Mutating a nanobody against a Campylobacterota protein

A lysine on a helix, with a positive charge at the end of a long, greasy stem, was the most distinctive residue of this site. It belonged to the target, a replication protein A C-terminal domain-containing protein from Campylobacterota.

Target sequence, possibly a single domain: MKSSLKNKRNNSAAKSTARKPLSKDKQIDLTPKNEVKEMFINWFKKNNNIGQIMTKQDVVQNILTKLNAKQDDALEEAMNELKKDGLFEIKEDGVTLVLTKIC

Starting nanobody (VHH): DVQLVESGGGLVQPGGSLRLSCAASGFTLGNFLMGWFRQAPGKEREFIGAIDDEDGEKYYEVSEKGRFTISRDNSKNTLYLQMNSLRPEDTAVYYCAARKLLGRRPFIQYWGQGTLVTVSS

Predicted starting complex, target first:
């Protein structure tokens, strides 16, 4: 009955336009990574000024303590992507994030 | 050659106490944000608390406030979790983790293999 683990096709209408790949085992789920990225973005949006600082304490209190397991597993990739996209840089102290792009 | 080894798990009765240890080798524990996590059967891993690498500031998940205490002994390179007033729902595998959030790239994270805590009559 619940067949979320199986590939199915809906053919109730002759005008089905595309096969739906309903396989549960073939796609990497990017939702946790994107959720973590949004958490950082939302924190910076509070002031949204280039040069705004997110300290290590801010990261721990506002991000790390709130992640579920899937989000925690995605944390490194999420941070690397935000840095690559130019949202923030790490200050010379190696610990502080500085907003580098209005978001 | 980095290793985190949890110990101190076991069977304990409700209302009891247990102290878990996490011995670190291959790195200096005091230079990392150190944390405790747990995973109960059939549930996702959840955060318990952490201790800061700099001033030793402690962070706890709100629901664990008051029952669990994180501490460390840098001379023994060991992290501790003191658990009091244990309940059957605290039954889980407990893990320690080391995380360097703000160091160089890539982001560094290490996990232990876990120690089982069973709270039952």
């Amino acid at each position: 009955m619940k067949s979320s683990l199986k590939n199915k096709r809906n053919n109730s209408a002759a005008k089905s336009t595309a096969r739906k790949p309903l396989s549960k085992d073939k796609q990497i789920d990017l939702t946790p990574k994107n959720e973590v990225k949004e958490m950082f973005i939302n924190w910076f949006k509070k002031n949204n000024n280039i040069g705004q600082i997110m300290t290590k304490q801010d990261v721990v209190q506002n991000i790390l303590t709130k992640l579920n397991a899937k989000q925690d597993d995605a944390l490194e990739e999420a941070m690397n992507e935000l840095k690559k996209d130019g949202l923030f840089e790490i200050k010379e102290d190696g610990v502080t994030l500085v907003l580098t792009k209005i978001c | 050659d980095v290793q985190l080894v949890e110990s101190g798990g076991g069977l304990v009765q409700p209302g009891g106490s247990l102290r878990l240890s996490c011995a670190a080798s291959g790195f200096t524990l005091g230079n990392f944000l150190m944390g405790w996590f747990r995973q109960a059967p059939g549930k996702e891993r959840e955060f318990i608390g952490a201790i800061d690498d700099e001033d030793g500031e402690k962070y706890y998940e709100v629901s664990e406030k008051g029952r669990f205490t994180i501490s460390r002994d840098n001379s023994k390179n060991t992290l501790y979790l003191q658990m009091n007033s244990l309940r059957p729902e605290d039954t889980a595998v407990y893990y320690c983790a080391a995380r360097k959030l703000l160091g160089r790239r890539p982001f560094i994270q290490y996990w232990g293999q876990g120690t089982l805590v069973t709270v039952s009559s």

Numbering runs sequentially along each chain, not by an antibody scheme. Nothing here was measured: the structures were predicted, and every binding outcome was inferred from them. A script made each candidate by mutating the running best, initially the starting nanobody, which could not be placed reliably on the target.

1. The bottom line on D53E in CDR2 with K100N and L102S in CDR3 was greatly improved predicted binding. The nanobody now had a defined position, yet its E53 and N100 made no consistent contact, and its S102 only grazed the target loop of D93, G94 and V95. Removing a positive charge or a greasy leucine may have helped CDR3 settle, but the contacts did not explain the gain. All three mutations were carried forward.

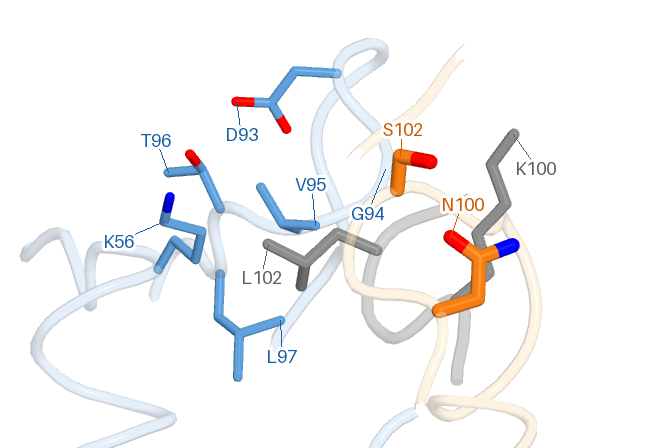
Binder mutations L102S and K100N, with old side chains in gray, new ones in orange, and target K56, D93, G94, V95, T96 and L97 in blue. In every panel, a dashed line is a polar contact in that particular model; the text counts only contacts that most of the models share.

2. With D52N, S102D and G103E in place, the nanobody was expected to bind far worse. It no longer docked convincingly. Binder D52 had formed a salt bridge with target K56, which a neutral asparagine cannot do, and the other mutations put acids beside the target loop carrying D93. Lost attraction and new repulsion were both plausible causes, and the set was dropped.

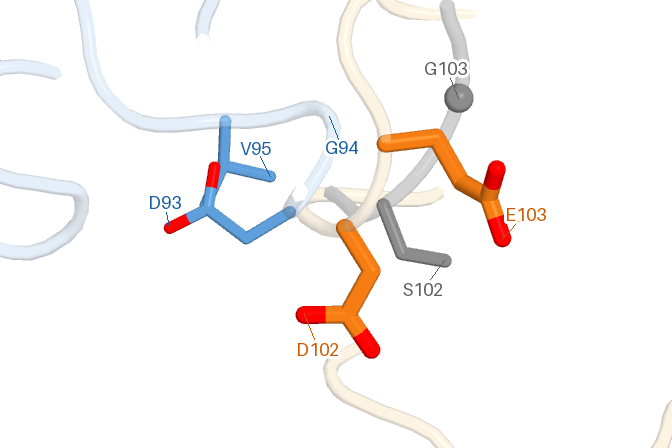
Binder S102D and G103E, overlaid on the earlier design's pose, near target D93, G94 and V95.

3. Q109Y, in CDR3, made predicted binding weaker. The glutamine had hydrogen-bonded to target D72, whereas the tyrosine merely rested against it. Binder framework residue R45 also lost its salt bridge to target D73, and binder F107 traded target V59 for L75. The ring seemed a poorer match for this acidic spot than the amide, so Q109 stayed.

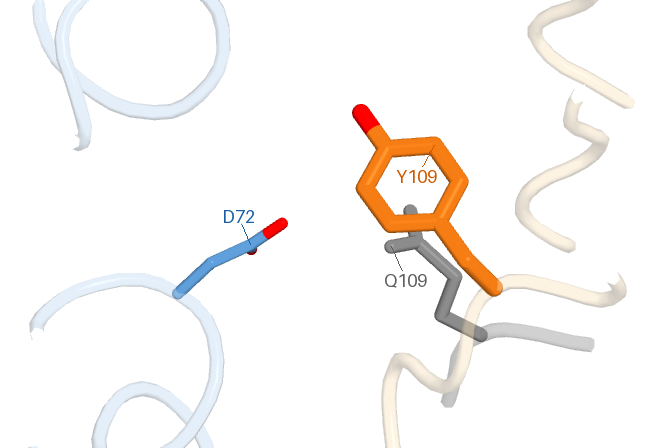
Binder mutation Q109Y beside target D72.

4. Binding-wise, the D52S, Y59F and G103Y candidate was predicted to be badly impaired. No credible complex emerged, and it was discarded. The nanobody had again given up an acid that paired with target K56. It had also lost the hydroxyl of Y59, the CDR2 residue lying across target V60, Q61 and T65, and gained a bulky ring near target G94. Any of these could have contributed.

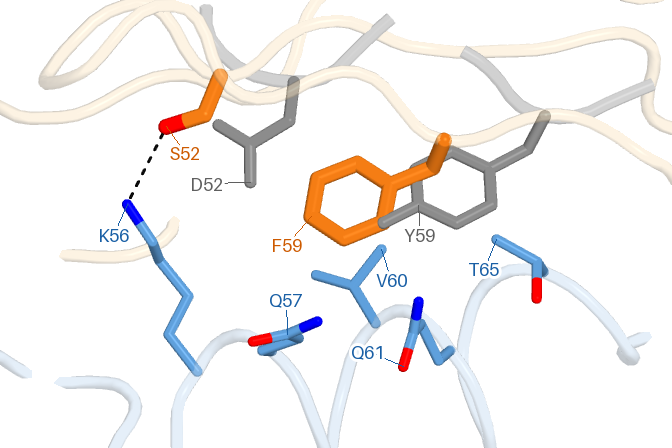
Binder Y59F and D52S with target K56, Q57, V60, Q61 and T65.

5. The nanobody bearing E54D, R99L and P106E fell far short of the running best in the predictions. Its placement became uncertain, and it was rejected. Binder R99 had lain against target L64 and L75 while salt-bridging D72, and leucine offered only the nonpolar half of that chemistry. Shortening binder E54 may also have strained its bridge to target K56, while replacing P106, then without a steady contact, may have loosened CDR3.

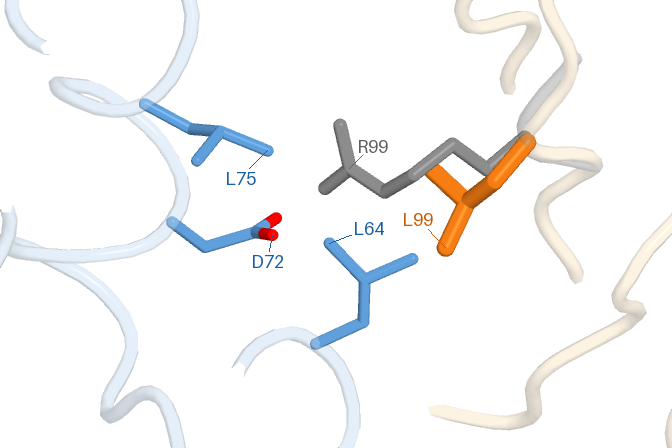
Binder R99L, superimposed on the earlier design's pose, with target L64, D72 and L75.

6. With I108L installed, the nanobody was modelled as a superior binder. This CDR3 isoleucine had made no lasting contact, and the leucine only brushed target E76, but the nanobody shifted on the target. So light a touch hardly explained the result; moving the side chain's branch point may have let the loop sit more comfortably. I108L joined the running best.

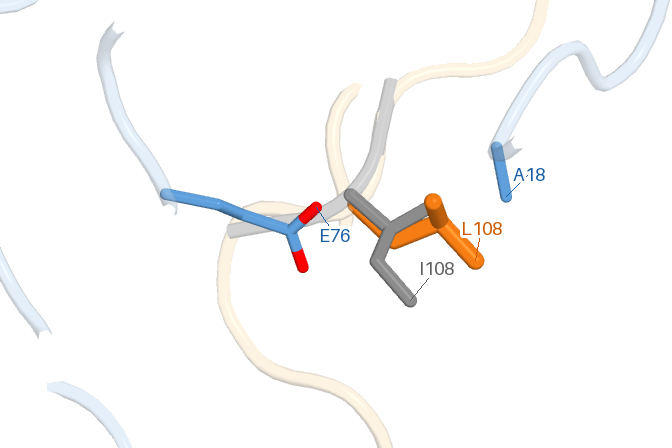
Binder I108L with target A18 and E76, the old binder overlaid on the new pose.

7. For F107E, the bottom line was much poorer predicted binding. This CDR3 phenylalanine had nestled among target V59, L64, L75, M79 and V95, and the glutamate held on to none of them. As the nanobody moved, its R45 lost salt bridges to target D72 and D73, and its Q109 lost the hydrogen bond to D72. The ring apparently anchored the loop in a hydrophobic patch where a charge would be costly to bury. F107 was retained.

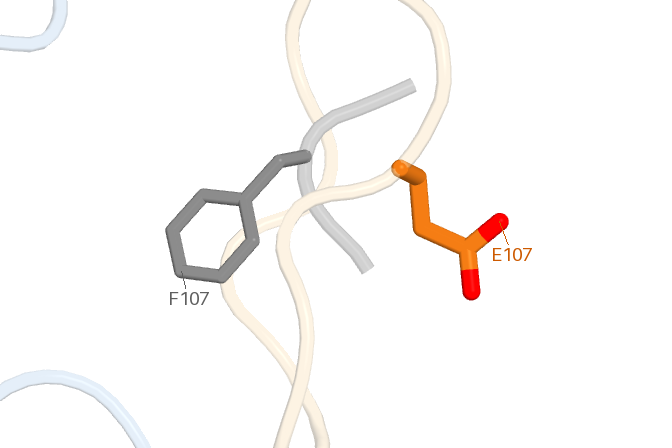
Binder F107E, with the old binder laid onto the new pose and no target residue near enough to draw.

8. With Q109I in place, the predictions pointed to worse binding. Isoleucine has no polar group to offer target D72 and scarcely reached it. The nanobody shifted, and its R45 let go of target A69, D72 and D73. As with tyrosine, losing the amide coincided with losses at R45, suggesting that binder Q109 helped align this polar edge. The glutamine stayed.

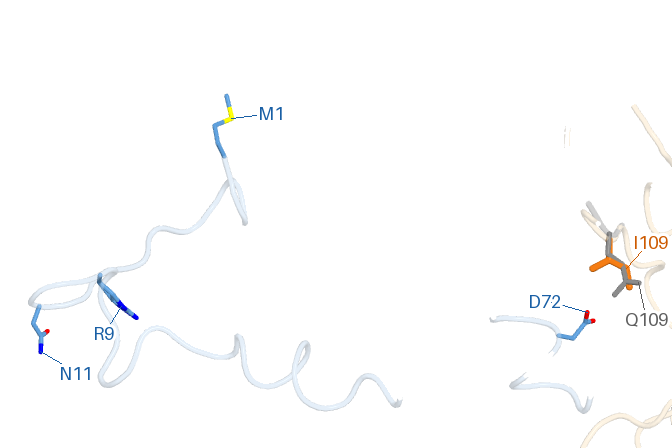
Binder Q109I with target M1, R9, N11 and D72.

9. G30S and N31R in CDR1, together with L101F, made computed binding much weaker. Binder F101 kept the leucine's contacts with target K56 and V95 and added L64, while neither new CDR1 residue engaged. The repositioned nanobody gained a salt bridge from its E53 to target K56, plus contacts with target Q57. However, binder L33, E54 and F107 lost target V60, K56 and V59, respectively. An arginine near the target's lysine may have been repelled, but no mutation was isolated, and none was kept.

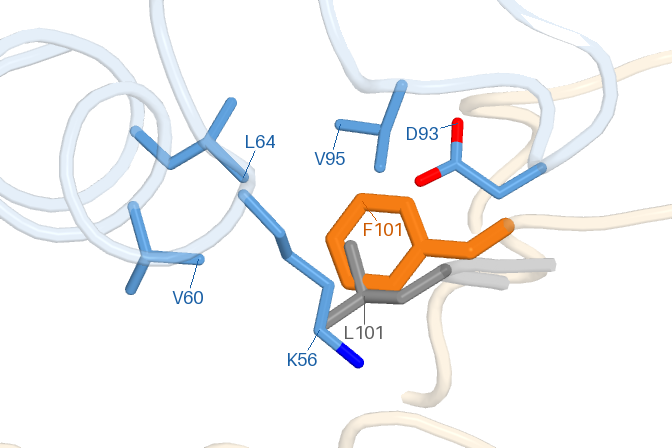
Binder L101F among target K56, V60, L64, D93 and V95.

10. In terms of predicted binding, the E54D, L101F and Q109R candidate was severely impaired. It had no dependable docking position and was set aside. Aspartate shortened the binder acid that had reached target K56, and arginine replaced the amide bonded to target D72. Although an arginine looks complementary to that acid, any such benefit failed to rescue this combination.

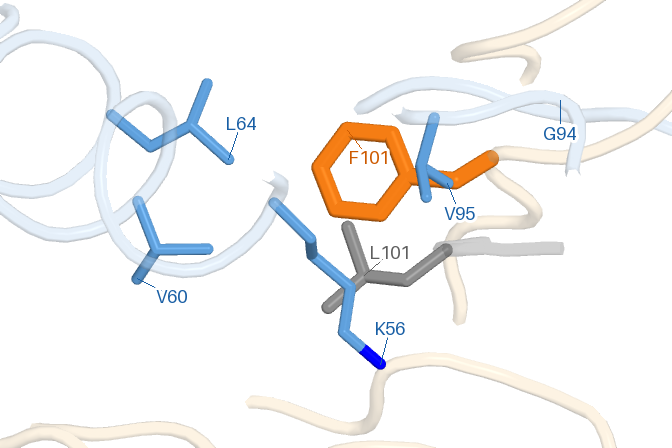
Binder L101F alongside target K56, V60, L64, G94 and V95.

11. The nanobody bearing S102H was predicted to underperform the running best. The serine had skimmed target D93, G94 and V95, while the histidine skimmed D93 and V95 in a shifted complex. These faint contacts gave no clear explanation, though a small residue may fit more easily beside this target loop. S102 remained.

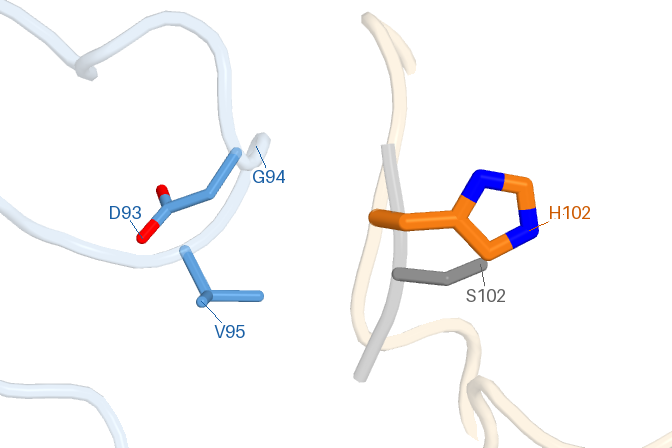
Binder S102H next to target D93, G94 and V95.

12. With L101F, G103S and Y110L installed, the candidate was expected to be a better binder. Its F101 again added target L64 to contacts with K56 and V95, while its S103 and L110 had no persistent partners. In the adjusted complex, binder N31 hydrogen-bonded to target K56 and the backbone of D93, and binder R105 settled against target E76. The larger ring plausibly covered the hydrophobic surface better, but L101F had also appeared in losing candidates and could not take sole credit. All three mutations were carried forward.

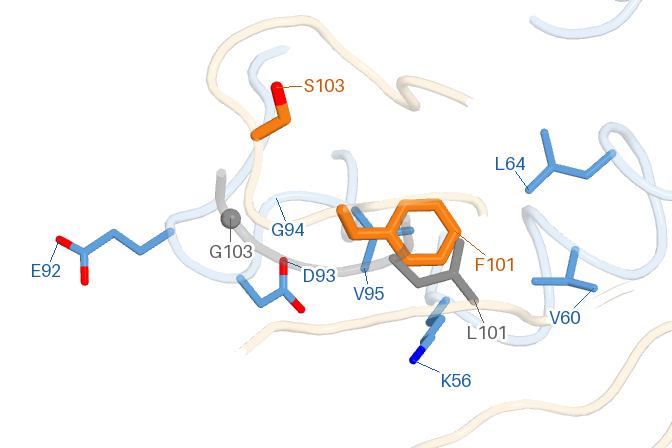
Binder L101F and G103S with target K56, V60, L64 and E92 through V95.

13. The verdict on P106G was far poorer predicted binding. By now this binder proline was resting against E76, M79 and N80 on a target helix, and with glycine the complex could not be modelled with confidence. Glycine removes both the ring's surface and its restraint on the backbone, so packing and the positioning of neighbouring binder F107 may both have suffered. The proline stayed.

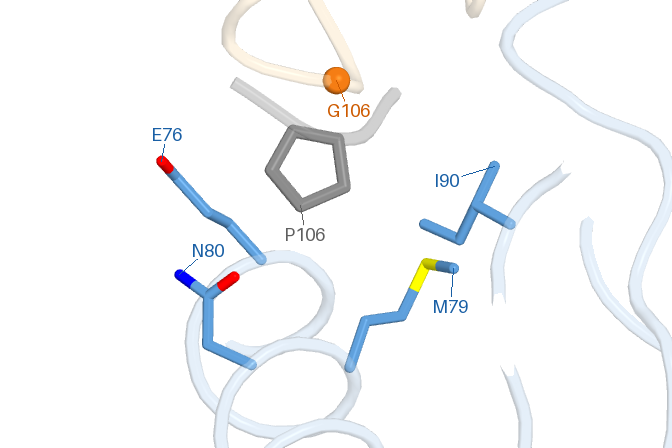
Binder P106G, overlaid on the earlier design's pose, with target E76, M79, N80 and I90.

14. Given E54Y, R105H and P106T, the nanobody was predicted to bind much worse. It found no reliable placement and was dropped. Binder E54 had salt-bridged target K56, and binder R105 had salt-bridged target E76, roles poorly suited to tyrosine and a mostly neutral histidine. The proline went at the same time, so the cost of each loss remained unknown.

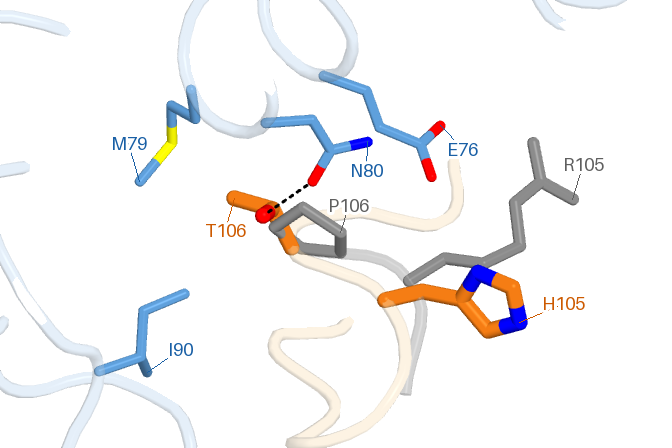
Binder P106T and R105H near target E76, M79, N80 and I90.

15. F32Y, R99F and F107E made modelled binding far weaker. No trustworthy complex remained, and the running best stood. Binder F32, in CDR1, had only grazed target K56, so the likelier causes lay in CDR3. There, R99F removed a salt bridge to target D72, and F107E, already damaging alone, swapped the ring in the target's hydrophobic patch for a charge.

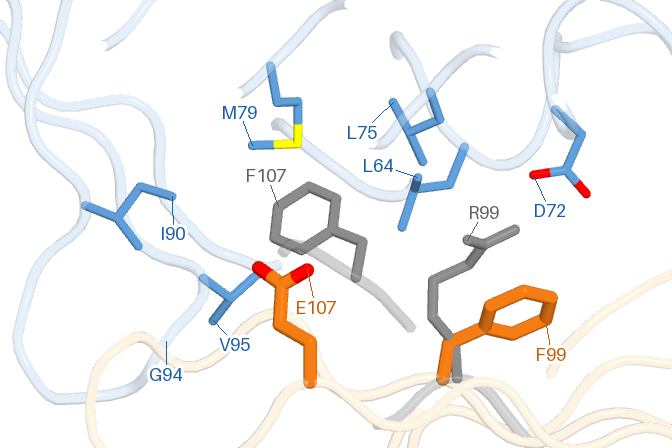
Binder F107E and R99F, laid onto the earlier design's pose, with target L64, D72, L75, M79 and V95.

16. As for binding, the R99F, P106G and F107E candidate was computed to be heavily impaired. Binder F99 kept contact with target L64 but lost the bridge to D72, and binder G106 and E107 only brushed target E76. The displaced nanobody picked up contacts with target V59, V60 and V95, while its N31 lost its hydrogen bonds and its R45 left target A69. Scattered nonpolar contacts apparently could not replace the proline and phenylalanine pair, and the candidate was rejected.

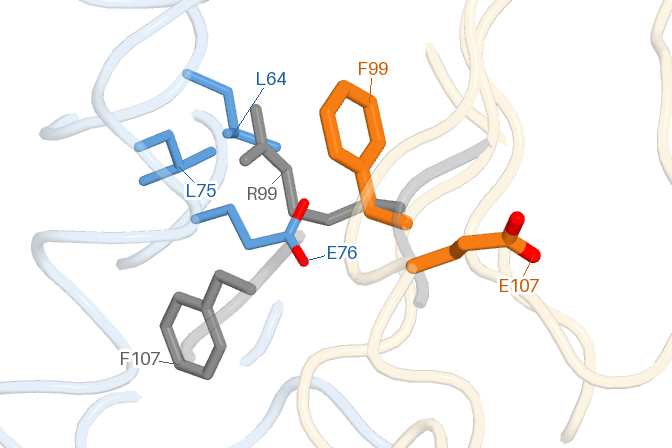
Binder F107E and R99F with target L64, L75 and E76, the old binder superimposed on the new pose.

17. The nanobody bearing G56S, R99F and R104S trailed the running best by a wide predicted margin. Binder positions 56 and 104 made no steady contact before or after, while F99 met target L75 in place of L64 and D72. In the shifted complex, binder N31 lost its hydrogen bonds and L33 left target V60, despite new contacts from binder F47, E53 and F101. Losing the arginine's salt bridge was a plausible cause, though R99F was never tested alone. The set was not kept.

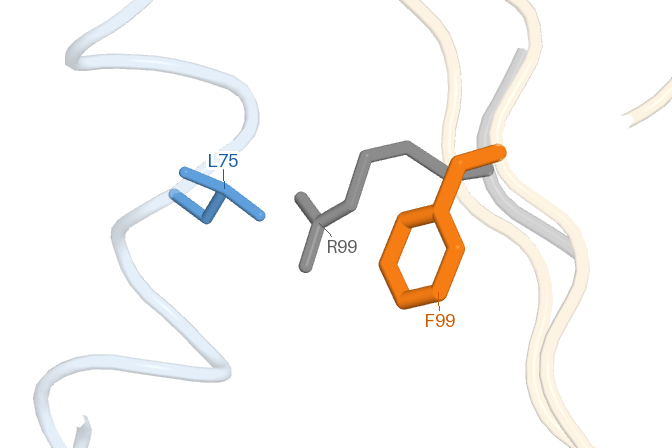
Binder R99F beside target L75, with the old binder overlaid on the new pose.

The overall best was candidate 12, carrying D53E, K100N, L101F, L102S, G103S, I108L and Y110L. It had a confidently modelled interface and was predicted to bind far better than the start.

Final sequence: DVQLVESGGGLVQPGGSLRLSCAASGFTLGNFLMGWFRQAPGKEREFIGAIDEEDGEKYYEVSEKGRFTISRDNSKNTLYLQMNSLRPEDTAVYYCAARNFSSRRPFLQLWGQGTLVTVSS

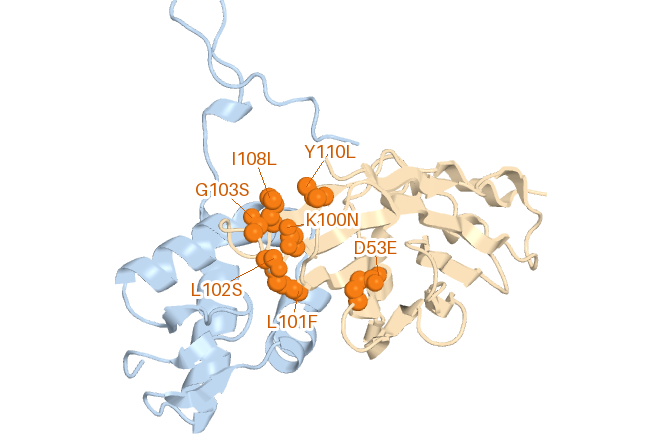
The whole final complex, with the target in pale blue, the binder in pale orange and side chains that differ from the start as orange spheres.

The predictions favored a hydrophobic centre supplied by CDR3. That meant an aromatic ring at binder 107 against target V59, L64, L75, M79 and V95, and a proline at binder 106 against target E76, M79 and N80, each supported by a single mutation. Leucine was preferred to isoleucine at binder 108. Binder F101, L33, F47 and Y59 extended the packing, though their separate contributions were untested.

Around that centre, the predictions favored matched polar partners. Target K56 was met by acids at binder 52 and 54 and an amide at 31. The target's acidic stretch of D72, D73 and E76 was met by binder arginines at 45, 99 and 105 and a glutamine at 109. Of these, only the glutamine was tested by itself.

The binder changes to avoid, according to the predictions, were an acid at 107, glycine at 106, tyrosine or isoleucine at 109, and histidine in place of the small serine at 102. Every combination that removed the charge at binder 52, 54, 99 or 105 was also strongly disfavored, even when new hydrophobic contacts appeared elsewhere.